# Designing a minibinder against a tetratricopeptide repeat protein

How can a binder cover exposed hydrocarbon when acids and bases lie right beside it? Nonpolar groups benefit from shedding water, whereas charged groups resist it. This was the problem posed by a largely helical site on a tetratricopeptide repeat-containing protein from *Myroides marinus*.

Target sequence: MSIECIRHIENSCEIKQRLALEQESQNNYTVAINYYLEALGRIELLCSSYNAYIELGPSLYIQYIETSLKLAKLYKKEDHYDKYHAVIHKIKSFIINLKSTLNNNKTILNQLNSITEKIN

Starting 91-residue binder: NKKEIEKKVAKEYLEILLEKVKEVKDDDDDDDDADKVIKFVKKLAEKELVKTIEDLIKALIKIEDEVDNQILKKIIMALAKSLAEILKELD

Predicted starting complex, target first:
Amino acid sequence: MSIECIRHIENSCEIKQRLALEQESQNNYTVAINYYLEALGRIELLCSSYNAYIELGPSLYIQYIETSLKLAKLYKKEDHYDKYHAVIHKIKSFIINLKSTLNNNKTILNQLNSITEKIN
Amino acid sequence: NKKEIEKKVAKEYLEILLEKVKEVKDDDDDDDDADKVIKFVKKLAEKELVKTIEDLIKALIKIEDEVDNQILKKIIMALAKSLAEILKELD
Repeated sequence: MSIECIRHIENSCEIKQRLALEQESQNNYTVAINYYLEALGRIELLCSSYNAYIELGPSLYIQYIETSLKLAKLYKKEDHYDKYHAVIHKIKSFIINLKSTLNNNKTILNQLNSITEKIN
Repeated sequence: NKKEIEKKVAKEYLEILLEKVKEVKDDDDDDDDADKVIKFVKKLAEKELVKTIEDLIKALIKIEDEVDNQILKKIIMALAKSLAEILKELD
């Protein structure tokens, strides 16, 4: 995946996250959920590319976790508990895999451990 | 030949998208978003505007932004993710 394509996807993701936050601030939770799902689709595209990881760094994976947590929070507020638990399960699985891959980055490992404790 | 493989994959995925969108339209023939996607796909194919997997991924993101139907959005992004996995294997 080219640097130009990576930046295009990242820019689109940033717009979706901004739209989600705006709708959330207006209590339009159904619309905000949809924008977070769109943002996550774009982050997942980037996470499948080694070149995206090289270009954007490990903060890409933190962004996936943080955006997923924002989505989960809204699912819980809207009493979508099955979807809330599904998202939490995906986050936990992603963190486990990430810890095995990034075992030499103490800063990110500490962030991942803190997030794991908060989810439990 | 990587360029030939990418062209074949891009054409194949446009055909898959068209088929899936027509199924959505058959279930709800008042769906204007399905018509938007069909017209978009036909335009890409007729003008040969998509030559690489990256070109198709960008086009899919663009049309996903232009529709409101959540089923169509899911289909479009599932195809984009599958294309990204193929591109990873070709690199």

All structures and binding outcomes here were predictions, untested by experiment. Each round made one mutation in the template, the best design so far. Mutations always refer to the binder.

## Round 1: E54D

E54, in binder helix 3, touched target M1, S2 and C5 and hydrogen-bonded to S2. For E54D, the model expected binding to hold. The shorter aspartate kept those contacts, which probably explained the tie, and the template stayed unchanged.

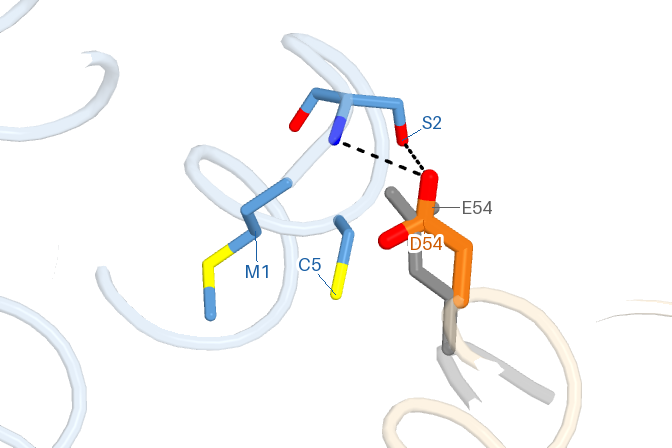
E54D beside target M1, S2 and C5, with the old side chain gray, the new one orange and target residues blue. Dashes in these pictures mark polar contacts in a single prediction; some don't hold up in repeat predictions, and the text doesn't count them.

## Round 2: L87Q

L87, in binder helix 4, rested against target M1. Introducing L87Q was predicted to lower binding. Glutamine could not be placed reliably, but a polar amide plausibly made a poorer partner for methionine. Leucine stayed.

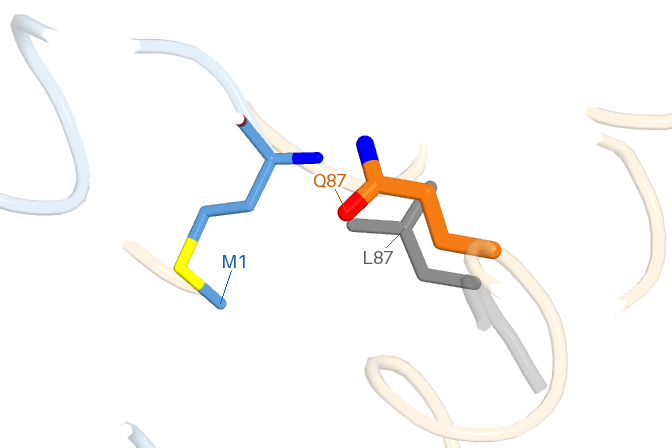
L87Q beside target M1.

## Round 3: E64M

Binder E64, in helix 3, formed a salt bridge with target R42 while lying near the like charge of target E38. The modelled grip of the E64M variant neither tightened nor loosened. Methionine only grazed R42, so lost attraction and relieved repulsion may have cancelled. The template kept glutamate.

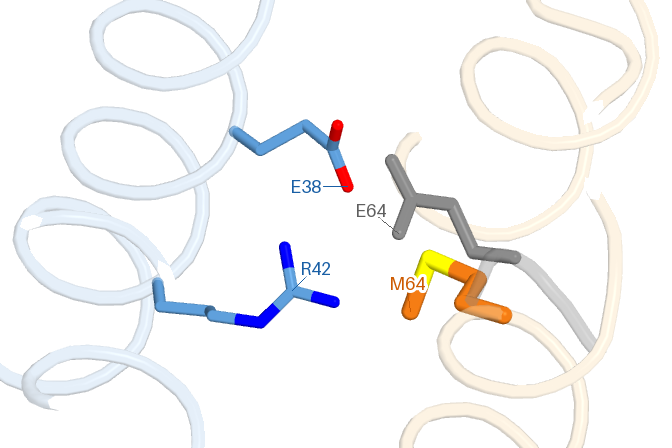
E64M with target E38 and R42.

## Round 4: K58M

Binder K58, in helix 3, paired with target E4 and lay against target C5 and H8. The binder bearing K58M was predicted to engage the target more tightly than the template did. Methionine gave up the salt bridge but still covered C5 and H8, probably without the cost of partly burying a charge. K58M was carried forward.

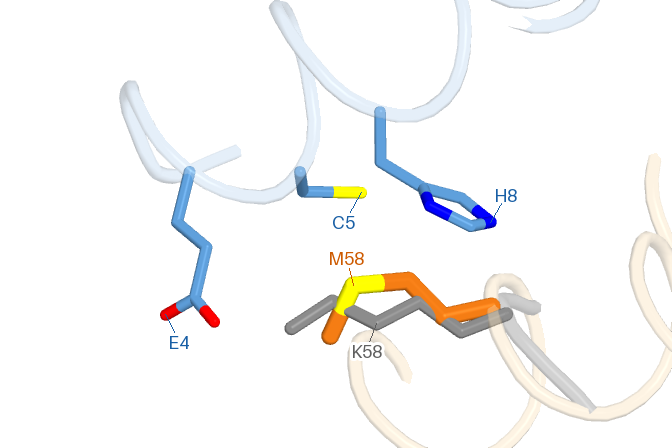
K58M with target E4, C5 and H8.

## Round 5: S82A

Binder S82, in helix 4, had no lasting contact with the target. Upon S82A, the complex was predicted to form about as readily. Alanine made no steady contact either, consistent with a position outside the interface, and was not adopted.

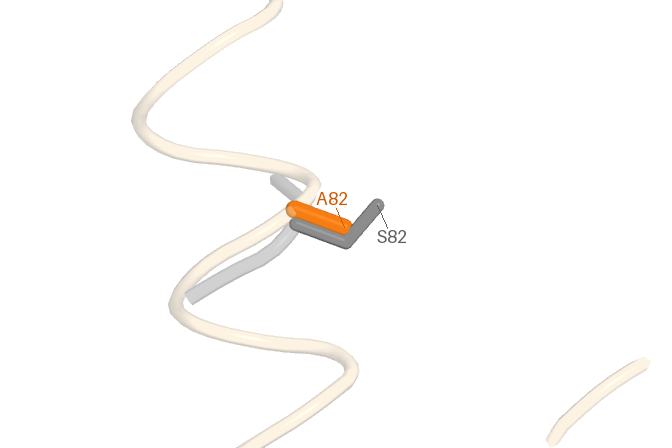
S82A, with no target residue near enough to draw.

## Round 6: K73R

Binder K73, in helix 4, formed a salt bridge with target E38, close to the positive target K16. For K73R, the model expected binding to fall sharply. Arginine had no dependable modelled position, leaving the cause uncertain. Its broader charged group may have fitted badly between these neighbours. Lysine was retained.

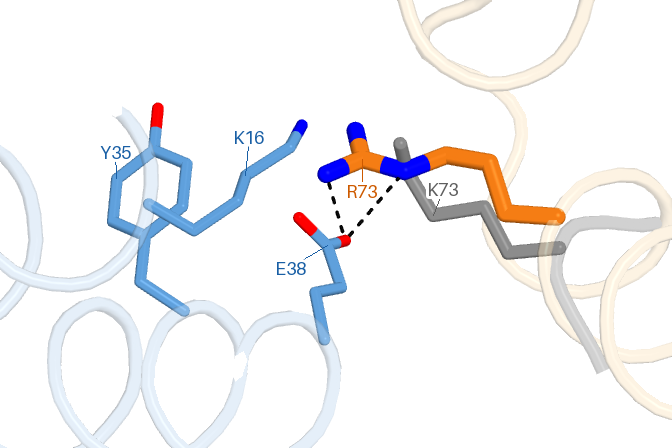
K73R with target K16, Y35 and E38.

## Round 7: I61D

Binder I61, in helix 3, nestled against the nonpolar target residues I9 and L45. Introducing I61D lowered predicted binding. Aspartate touched target H8 and I9, hydrogen-bonded to H8 and S12, and paired with R42, while binder M77 and A80 lost contact with target L45. The new polar bonds apparently could not repay dehydrating a carboxylate and losing nonpolar packing, so isoleucine stayed.

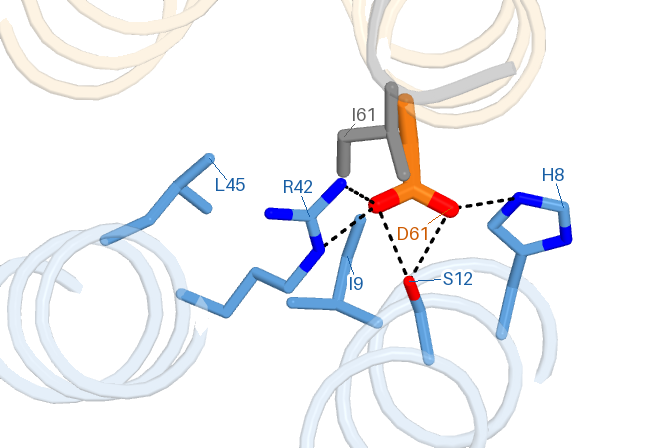
I61D among target H8, I9, S12, R42 and L45.

## Round 8: I57M

Binder I57, in helix 3, only brushed target I9 and L45. The computed grip of the I57M variant was about the same as the template's. Methionine skimmed target M1 and L45, seemingly trading one marginal contact for another, and was not kept.

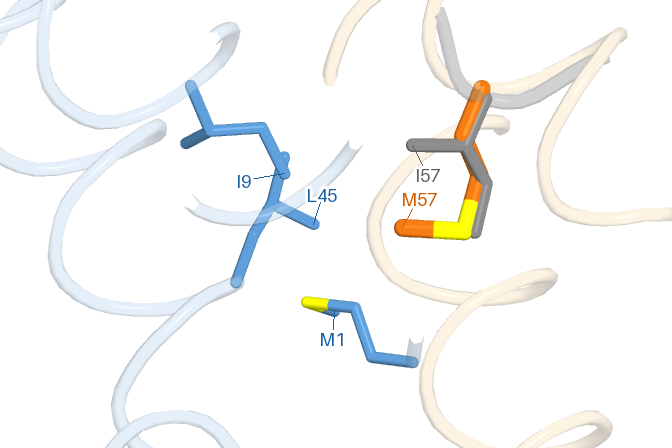
I57M with target M1, I9 and L45.

## Round 9: Q70Y

Binder Q70, in helix 4, leaned on target N34. The binder bearing Q70Y was expected to engage the target less tightly than the template did. Tyrosine still touched N34, and binder D65 gained a hydrogen bond to target S12, so the contacts did not explain the decline. Glutamine remained.

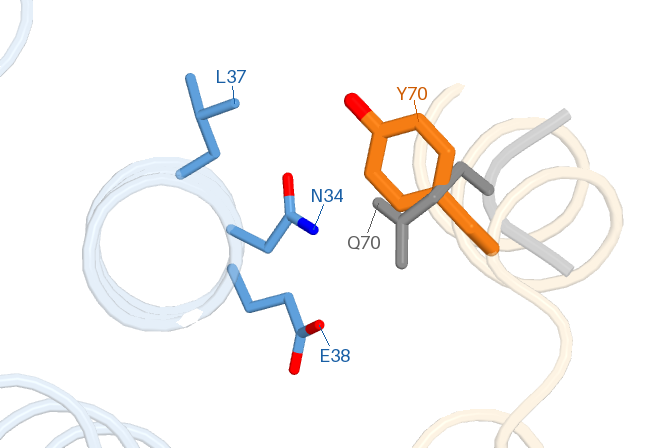
Q70Y with target N34, L37 and E38.

## Round 10: E54D

In the template now carrying M58, E54 touched target S2 and C5 and hydrogen-bonded to S2. Upon E54D, the complex was predicted to form more readily. Aspartate contacted target M1, S2 and C5 and kept the bond to the S2 backbone. Binder I57 reached target C5, and binder M58 gained contact with target E4 and a backbone hydrogen bond to target H8, although binder I61 left target I9 and L45.

The shorter acid perhaps let helix 3 settle differently once methionine was present. E54D joined the template, showing that a previously neutral mutation could matter in a new background.

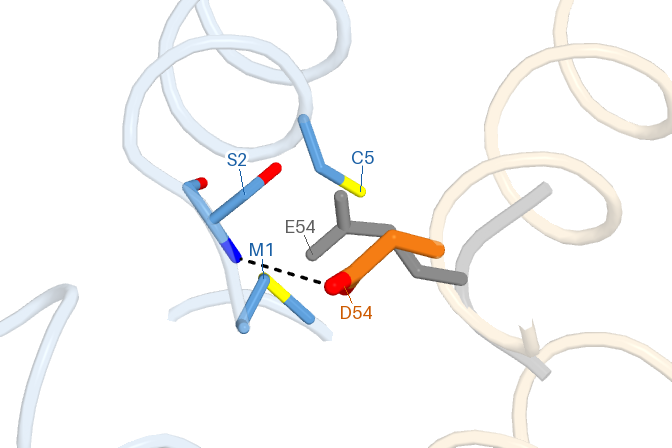
E54D with target M1, S2 and C5.

## Round 11: A84L

Binder A84, in helix 4, scarcely reached target L45 and S48. For A84L, the model expected binding to hold. Leucine met target M1 and L45, and binder K88 hydrogen-bonded to the backbone of target S48. There seemed to be room for leucine but no net benefit, and alanine stayed.

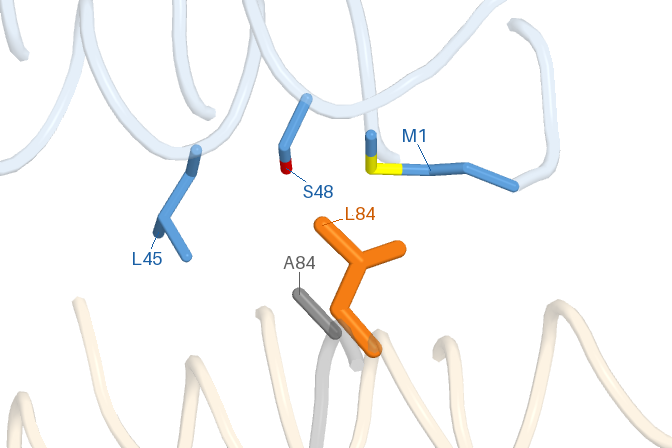
A84L with target M1, L45 and S48.

## Round 12: K88E

Binder K88, late in helix 4, made only glancing contact with target S48. Introducing K88E was predicted to raise binding. Glutamate lay against target S49 and hydrogen-bonded to the backbone of target Y50. A carboxylate can accept a bond from a backbone amide, which lysine cannot, and this probably outweighed binder K81 losing its salt bridge to target E44 and its contact with target L45. K88E was carried forward.

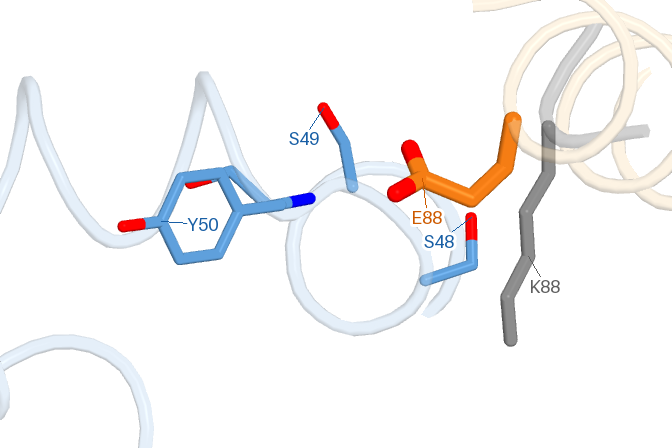
K88E with target S48, S49 and Y50.

## Round 13: Q70V

By now, binder Q70 had no persistent target contact. The predicted grip of the Q70V variant neither tightened nor loosened. Valine also found no steady partner, suggesting that neither residue contributed much, and the template was unchanged.

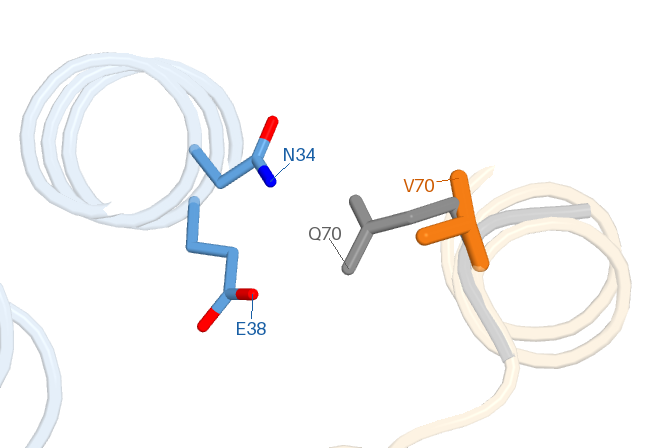
Q70V with target N34 and E38.

## Round 14: M58K

Binder M58 covered target E4, C5 and H8. The binder bearing the reversion M58K engaged the target less tightly in the model. Lysine restored the E4 salt bridge and still touched C5 and H8, supporting the inference that its charge cost more to dehydrate than the pairing returned. Methionine stayed.

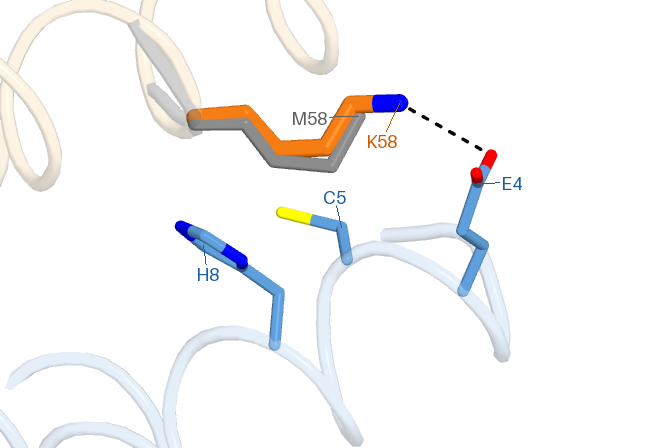
M58K with target E4, C5 and H8.

## Round 15: A84R

Binder A84 lightly touched target M1, L45 and S48. Upon A84R, the complex was predicted to form far less readily. Arginine contacted target M1, L45 and S49 and hydrogen-bonded to S49 and the S48 backbone. However, binder E88 lost its hold on target S49 and Y50, and binder M77 left target L45. Arginine probably displaced better interactions than it supplied, and it was dropped.

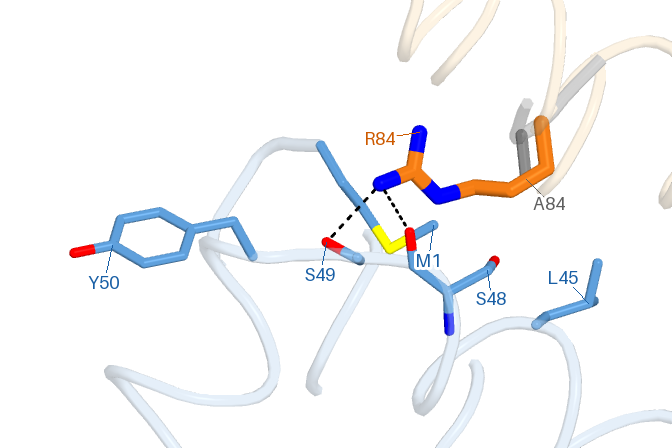
A84R among target M1, L45, S48, S49 and Y50.

## Round 16: M58F

Binder M58 still lay across target E4, C5 and H8. For M58F, the model expected binding to hold. Phenylalanine kept those partners and the backbone hydrogen bond to H8, suggesting that either nonpolar side chain suited this patch. The template kept methionine.

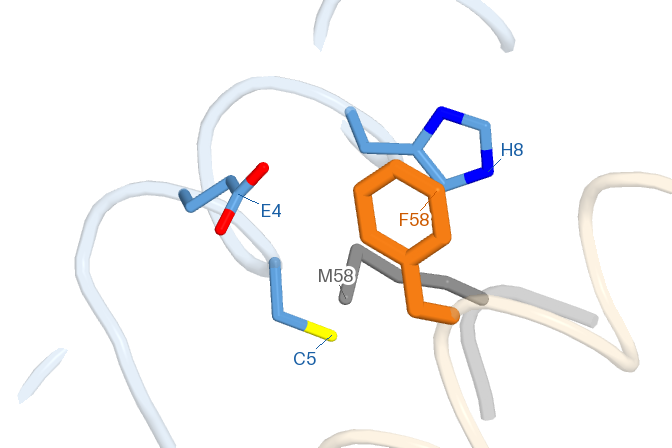
M58F with target E4, C5 and H8.

## Round 17: I61W

Binder I61 now rested on target H8. Introducing I61W was predicted to lower binding greatly. Tryptophan touched target H8, I9 and S12, but binder M77 lost target L45 and binder D91 lost its hydrogen bond to target M1. M58F had tolerated those same losses, so crowding by the large ring was a likelier cause. Isoleucine was retained.

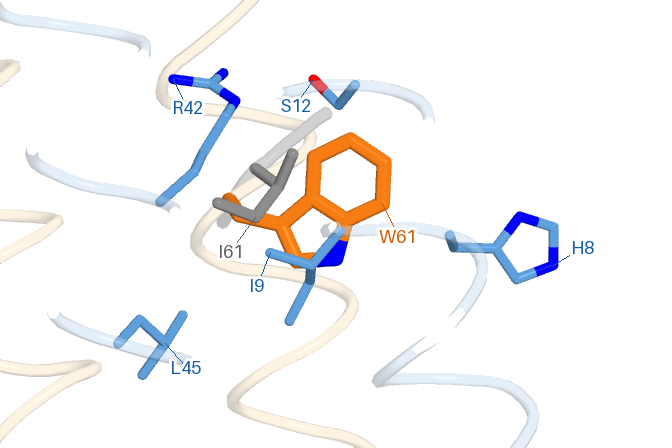
I61W among target H8, I9, S12, R42 and L45.

## Round 18: E64D

Binder E64 still paired with target R42 near target E38. The modelled grip of the E64D variant tightened. Aspartate kept both the salt bridge and the like-charged neighbour, so the contacts did not explain the gain. A shorter side chain may have lost less freedom on binding. E64D entered the template.

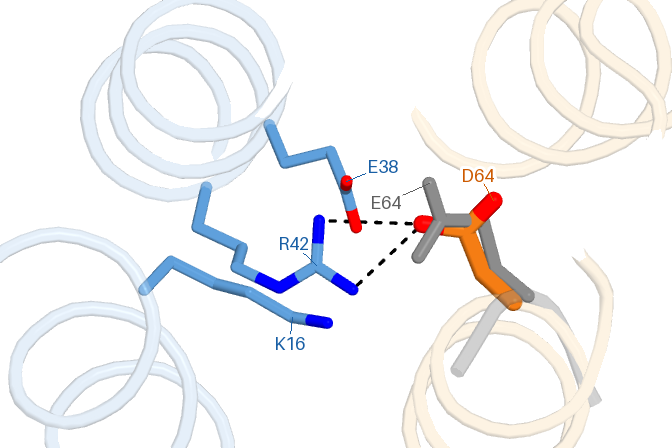
E64D with target K16, E38 and R42.

## Round 19: I57F

Binder I57 sat against target C5. The binder bearing I57F was predicted to engage the target less tightly than the template did. Phenylalanine reached target M1 as well as C5, but hydrogen bonds from binder M58 to target H8 and binder D91 to target M1 disappeared. Despite gains elsewhere, the rigid ring may have disturbed a space that had tolerated flexible methionine. Isoleucine stayed.

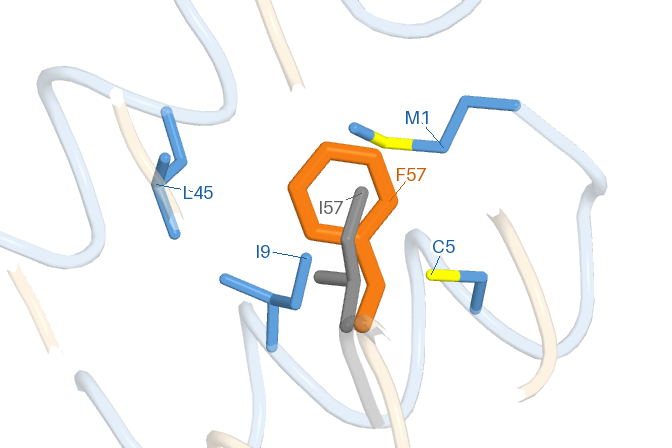
I57F with target M1, C5, I9 and L45.

## The final design

The best design came from round 18 and combined E54D, K58M, E64D and K88E. It was predicted to bind far better than the start, with a confidently modelled interface.

Final sequence: NKKEIEKKVAKEYLEILLEKVKEVKDDDDDDDDADKVIKFVKKLAEKELVKTIDDLIMALIKIDDEVDNQILKKIIMALAKSLAEILEELD

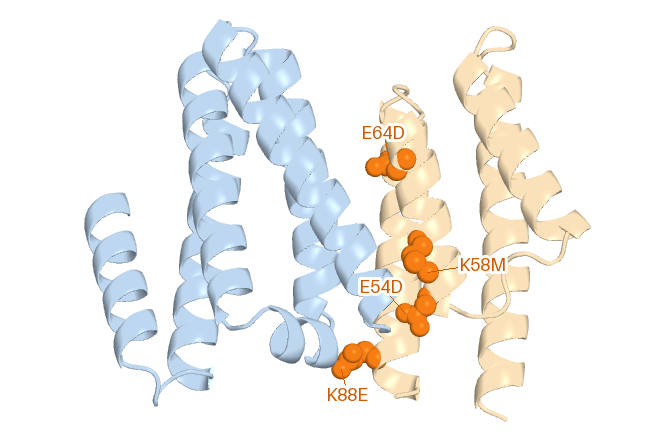
The final complex, with the target pale blue, the binder pale orange and side chains that differ from the start as orange spheres.

## What this target wants

On binder helix 3, the predictions favored a nonpolar middle flanked by short acids. Methionine or phenylalanine at 58 covered target C5 and H8, with isoleucine at 61 and isoleucine or methionine at 57. Aspartate at 54 suited target M1 and S2 once binder M58 was present, and aspartate at 64 paired with target R42. Binder D65, never varied, bridged to target K16 and R42.

On helix 4, they favored lysine at 73 for target E38, leucine at 87 for target M1, and glutamate at 88 for the target Y50 backbone. Binder M77 and A80 covered target L45, and the binder's terminal D91 bonded to the target M1 backbone, though these three went untested.

The predictions disfavored aromatic rings at binder positions 57, 61 and 70, lysine at 58, aspartate at 61, arginine at 73 or 84, and glutamine at 87. Overall, they favored side chains matched to their surroundings in size and polarity over those that merely added contacts.